Side-chain swaps in a nanobody against a bacterial DUF4177 domain-containing protein

The target was a bacterial DUF4177 domain-containing protein, with this sequence: MERFQYSITRHPAESFQEVAYYCTEDGTCALEDVPVDQVTVLEEILNERGRAGWELIQVVFGKNGLLAFWKRPISP

The starting nanobody, numbered sequentially along its chain, was: QLQLVESGGGLVQAGGSMRLSCAASGTSGLLRPGWHRQAPGKQRELVAKIVQDRTYYDDSVKGRFTISRDNTKNTVYLQMNSLKVEDTAVYYCAALSYLDGPQDYWGQGTQVTVSS

Backbone model:
């Protein structure tokens, strides 16, 4: 009989964006939004956890990001 | 855990070139890898970063520094050309991991000294 452990990871909205700080030669500095493909970010999350043996159960979307629910077999 | 190890630093004359390497270990890939630097008495600042398929540079290094990666070796590089004394700093590799939620990981740093 297979037994499982469970895990929940929190991925705030900031994980799906990027801000780059840069300065011009005249000393003016600014923060700029860097374009980020959100599907690719989700794939990166899934594959990193998957390489560690976690299987995704579900994702729950909220106003401040998402929660991902995972399971992994308990080693014999 | 993600571990980052920098190498390639040292002493170089102004106008010279140097290549830094940052190798990642563990099961995580290098996500949004970048190079930061901290000169004596100054705050750590971003030098270059890869975000997905795009590269970003601080204006002070544009045209002189190139960030690149080799995914088969899980390694990110910083090629530094036309070095200036002002580039003297400890250079840190950084990368993101989502394994236990989003976390930034940093290497130990490598010293770059540019002599006039």
């Amino acid at each position: 009989m297979e037994r499982f452990q469970y895990s929940i990871t929190r991925h705030p909205a900031e994980s799906f964006q990027e801000v780059a700080y840069y300065c011009t030669e005249d000393g003016t500095c600014a923060l700029e939004d860097v374009p980020v493909d959100q599907v690719t970010v989700l794939e990166e999350i899934l594959n990193e956890r998957g390489r560690a043996g976690w299987e995704l159960i579900q994702v729950v979307f909220g106003k401040n990001g998402l929660l991902a629910f995972w399971k992994r077999p308990i080693s014999p | 855990q993600l571990q980052l190890v920098e190498s390639g630093g040292g002493l170089v004359q102004a106008g010279g070139s140097m290549r830094l390497s940052c190798a990642a270990s563990g099961t995580s890939g290098l996500l949004r890898p970048g190079w930061h630097r901290q000169a004596p008495g100054k705050q750590r600042e971003l030098v270059a970063k890869i975000v997905q398929d795009r590269t970003y540079y601080d204006d002070s290094v544009k045209g002189r520094f190139t960030i690149s990666r080799d995914n088969t070796k899980n390694t990110v590089y910083l090629q530094m050309n036309s070095l200036k004394v002002e580039d003297t700093a400890v250079y840190y590799c950084a990368a993101l991991s989502y394994l236990d939620g989003p976390q930034d990981y940093w290497g130990q740093g490598t010293q770059v000294t540019v002599s006039s």

All structures and binding effects here were predicted by computation, and none were measured experimentally.

Trial 1 made the swap Q52->A in the binder's CDR2, and predicted affinity decreased. The glutamine had rested against target V36, D37 and T40 and hydrogen-bonded to the backbone of D37. The variant could not be placed reliably on the target, but alanine presumably lacked both the reach and the polar group for that job.

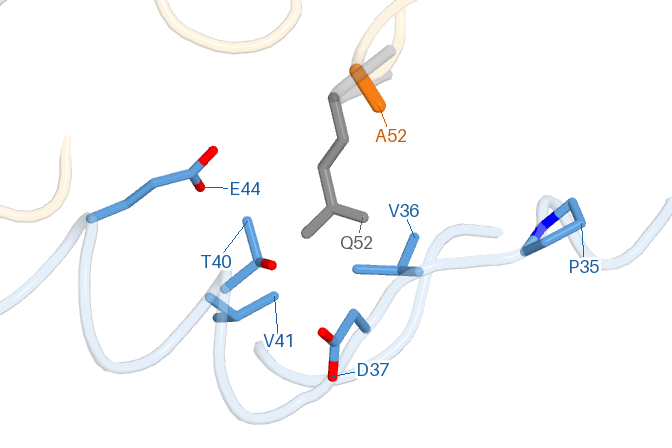
Q52->A near target V36, D37 and T40, with the old side chain in gray, the new one in orange and target residues in blue. Throughout, dashed lines are the polar contacts of just the one model drawn; only those that persist from model to model count as bonds in the text.

Trial 2 tried R32->S in CDR1, which came out about level in the prediction, so the starting design remained the current lead. Arginine had hydrogen-bonded to the backbone of target S15 and Q17, and had both packed against E18 and formed a salt bridge with it. Serine only grazed E18. The contacts did not explain why giving up so much cost so little.

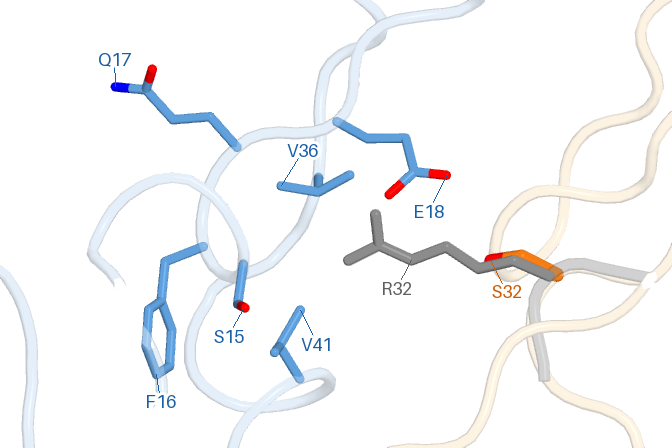
R32->S beside target S15, Q17 and E18.

In trial 3, G101->W in CDR3 was predicted to diminish binding sharply. Glycine had just brushed target T9, R10 and H11, and the variant gave no dependable bound structure. There may have been no room for an indole ring, or the loop may have needed a backbone shape that glycine adopts more easily.

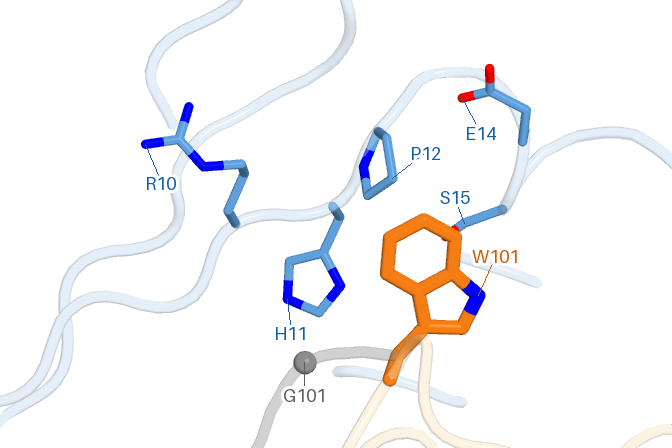
G101->W laid onto the earlier design's pose, near target R10, H11 and P12.

Trial 4 combined V51->F in CDR2 with L99->A in CDR3, and the pair came out far behind in the prediction. Valine had sat against target E18 and V34, while leucine lay along target E48 and R49 and made a backbone hydrogen bond to R49. The new binding mode was uncertain. Crowding by phenylalanine and lost packing from alanine were both plausible, but their effects could not be separated.

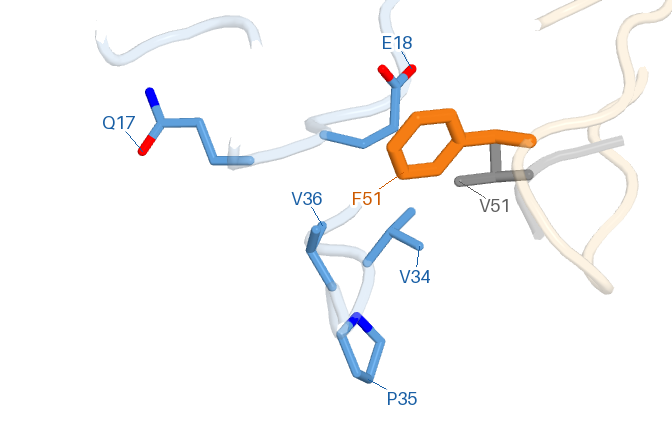
V51->F with target E18 and V34 nearby.

With S97->H in CDR3, trial 5 saw predicted affinity decrease. The serine had formed a hydrogen bond with target E48, and no trustworthy pose emerged for the variant. Histidine can also donate a hydrogen bond, but its ring puts the donor farther from the backbone, which may have suited this spot less well than a short hydroxyl.

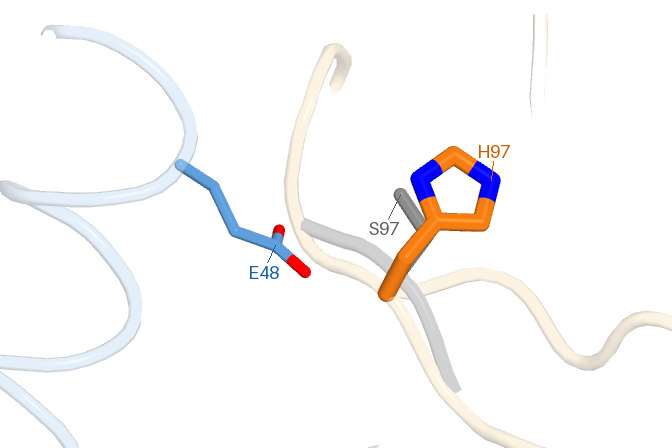
S97->H next to target E48.

Trial 6 introduced Y56->D in CDR2, a swap predicted to diminish binding. Tyrosine had leaned on target V34, whereas the aspartate's contacts could not be established. A short, charged side chain is a poor partner for valine, so the loss of nonpolar contact was a reasonable guess.

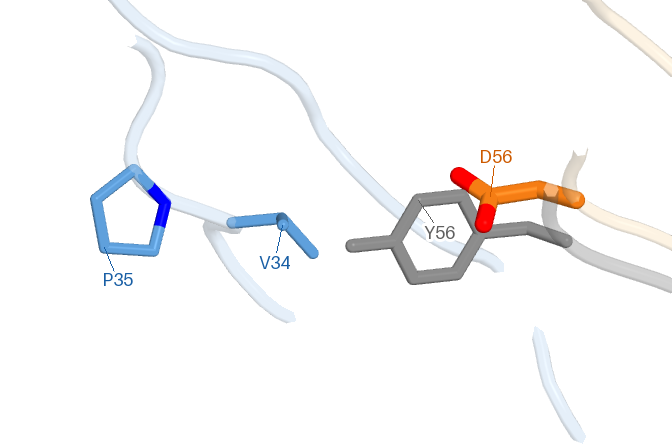
Y56->D alongside target V34 and P35.

Trial 7 paired S28->D in CDR1 with P102->N in CDR3 and came out behind in the prediction. Serine had touched target E48 and hydrogen-bonded to it, and proline had rested on target P12. The variant had no convincing placement. Aspartate might have been repelled by the glutamate, and removing proline might have loosened CDR3, but neither swap was tested alone.

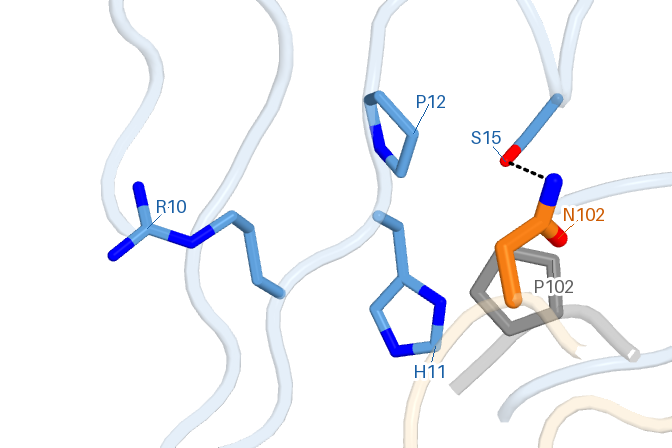
P102->N near target H11 and P12.

Trial 8 made L31->E in CDR1 and Y98->L in CDR3, and predicted affinity decreased. The original leucine had contacted target E44. The tyrosine had nestled among target H11, V41, E44 and I45, with its backbone hydrogen-bonded to E48. Without a reliable new pose, either charge repulsion near E44 or the loss of a broad aromatic surface could have been responsible.

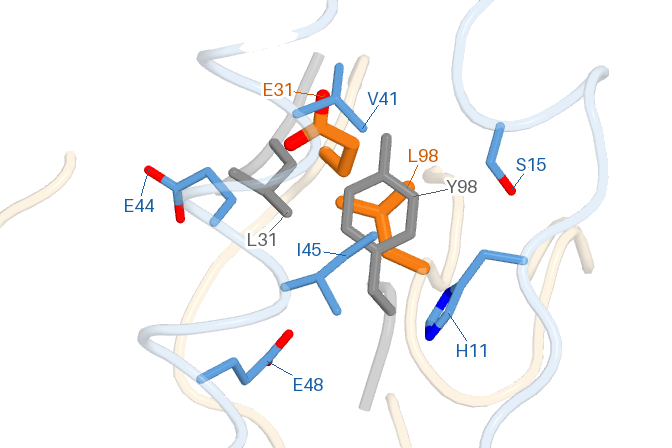
Y98->L and L31->E among target H11, V41, E44, I45 and E48.

In trial 9, the CDR1 swap R32->W came out behind in the prediction. Arginine had engaged target S15, Q17 and E18, and where tryptophan would sit remained unclear. Since serine had given up the same polar contacts at little cost, the bulk of the rigid ring seemed a likelier cause than the missing charge.

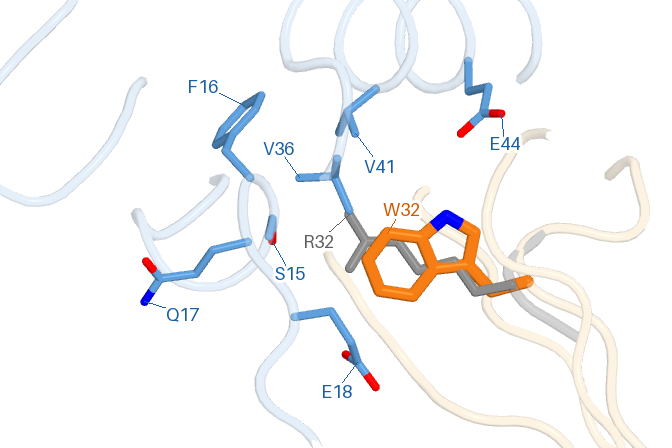
R32->W surrounded by target S15, Q17, E18 and V41.

Trial 10 tested Y98->W in CDR3, and predicted affinity increased. Tryptophan retained the packing against target V41, E44 and I45 and the backbone hydrogen bond to E48. It exchanged contact with target H11 for S15 and added a hydrogen bond to E44. An indole offers a wide nonpolar face together with an NH donor, which probably suited this mix of hydrophobic and acidic helix residues. This variant became the current lead.

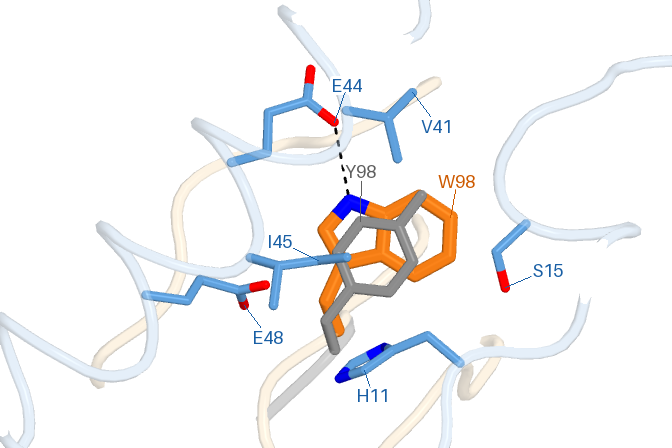
Y98->W against target S15, V41, E44 and I45.

Trial 11 added D100->N in CDR3 to that design and was predicted to diminish binding. The aspartate's salt bridge with target R49 became a hydrogen bond from asparagine. Because the side chains are nearly the same size, the result pointed to the value of a negative charge here, and the binder kept D100.

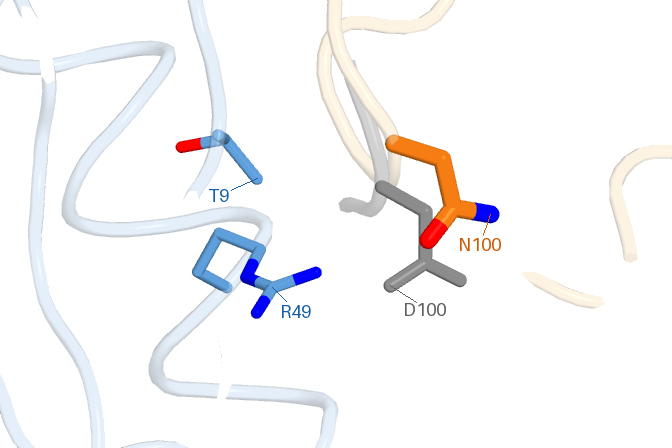
D100->N with target T9 and R49.

In trial 12, L31->Y in CDR1 came out far ahead in the prediction. Like leucine, tyrosine lay against target E44, but it also reached target R51 with a hydrogen bond. Nearby, the backbones of binder G29 and L99 gained hydrogen bonds to target E48, while binder S28 lost its packing and hydrogen bond there. The benefit may therefore have come from both the tyrosine hydroxyl and a resettling of the loops on the helix. The current lead now carried Y31 and W98.

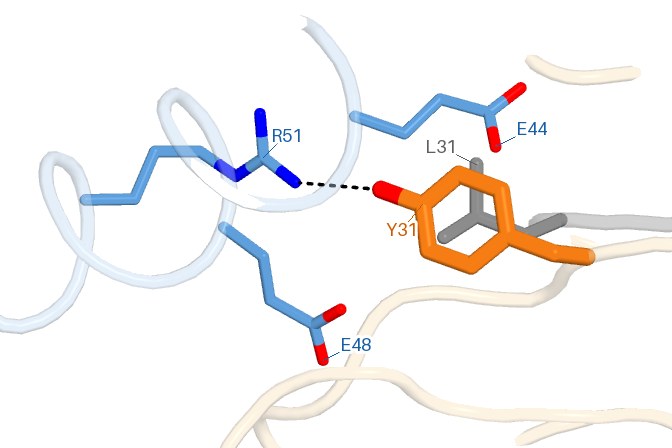
L31->Y beside target E44, E48 and R51.

Trial 13 made R32->Y in CDR1, and predicted affinity decreased steeply. Arginine's hydrogen bonds to the backbone of target S15 and Q17 and its salt bridge with E18 gave way to a tyrosine hydrogen bond with target E44. Binder V51 also lost contact with target E18. Taken with the serine and tryptophan variants, this suggested that the position could spare its arginine but accommodated aromatic rings poorly.

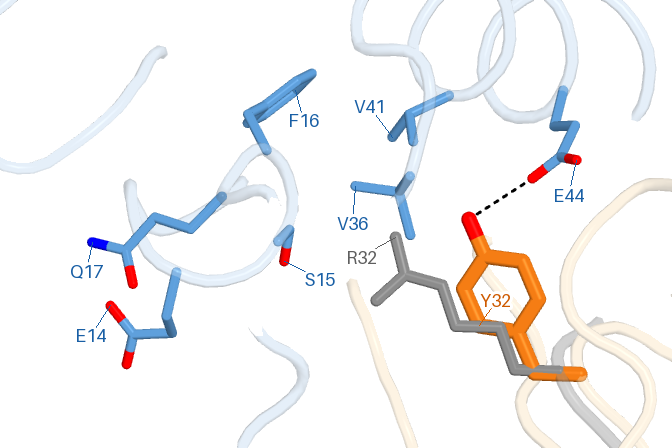
R32->Y near target S15, Q17 and E44.

Trial 14 brought together R54->W in CDR2 and L99->I in CDR3, which were jointly predicted to boost binding. Arginine had rested on target P35, whereas tryptophan covered target A20 and V34, and binder Y56 no longer packed against V34. Isoleucine preserved leucine's packing and backbone hydrogen bonds with target E48 and R49. The ring on a nonpolar patch was the more visible change, but a better fit from isoleucine could also have contributed. Both swaps joined Y31 and W98 in the current lead.

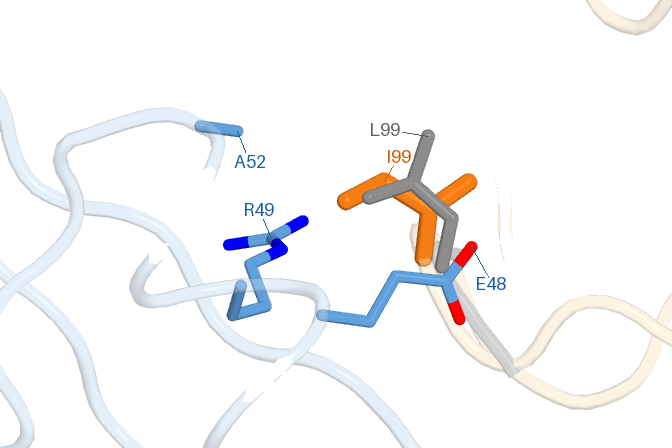
L99->I alongside target E48, R49 and A52.

Trial 15 applied the CDR2 swap Q52->A to this design, and it came out behind in the prediction. Glutamine's packing with target V36, D37 and T40 and its hydrogen bond to the D37 backbone disappeared, leaving alanine in only faint contact with target P35. Together with trial 1, this suggested that the glutamine mattered in either background.

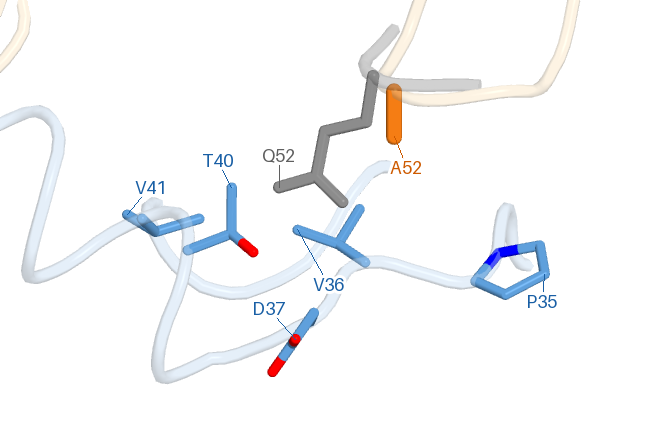
Q52->A with target P35, V36, D37 and T40.

Trial 16 combined Y31->L in CDR1 with S97->F in CDR3, and predicted affinity decreased greatly. Tyrosine had lain against target E44 and E48 and hydrogen-bonded to R51, while serine had hydrogen-bonded to E48. No credible complex was obtained for the variant. Leucine had already trailed tyrosine at position 31, and phenylalanine's side chain cannot hydrogen-bond as serine's does, so both swaps may have contributed. Neither was kept.

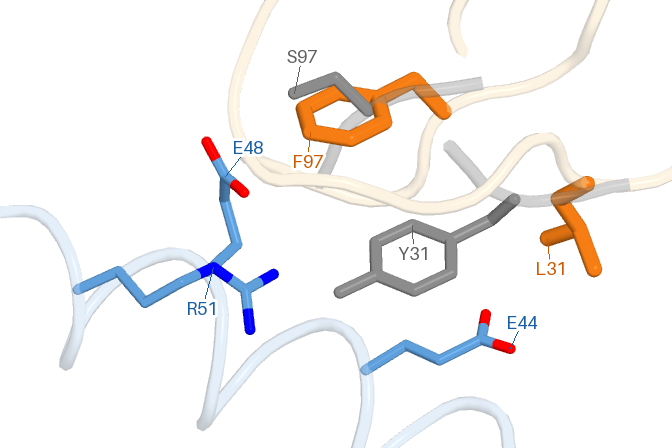
Y31->L and S97->F near target E44, E48 and R51.

The best design overall was the one from trial 14, carrying L31->Y, R54->W, Y98->W and L99->I. It came out far ahead of the start in the prediction, and its interface was modelled with confidence. Its sequence was: QLQLVESGGGLVQAGGSMRLSCAASGTSGLYRPGWHRQAPGKQRELVAKIVQDWTYYDDSVKGRFTISRDNTKNTVYLQMNSLKVEDTAVYYCAALSWIDGPQDYWGQGTQVTVSS

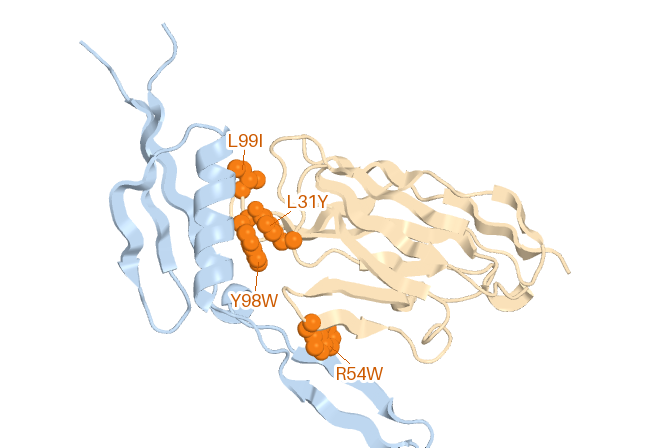
The whole final complex, with the target in pale blue, the binder in pale orange and the side chains that differ from the start as orange spheres.

The predictions favored a binder that covered the target helix around V41, E44, I45, E48, R49 and R51 with a mix of packing and polar contacts. On the binder, that meant aromatics able to hydrogen-bond, Y31 and W98, along with a small hydroxyl at S97 and a negative charge at D100. A branched aliphatic side chain at position 99 lay along the same helix. In CDR2, they favored Q52 for its reach to the backbone of target D37, and W54 over target A20 and V34, although W54 was only assessed together with I99.

Added bulk helped only in particular places. The predictions disfavored aromatics at binder position 32, where arginine and serine fared about equally, as well as histidine at 97 and especially tryptophan in place of G101. They also went against trimming Q52 to alanine, neutralizing D100 or putting aspartate at 56. Keeping binder S28, V51 and P102 and avoiding glutamate at 31 looked prudent too, though that evidence came only from paired swaps.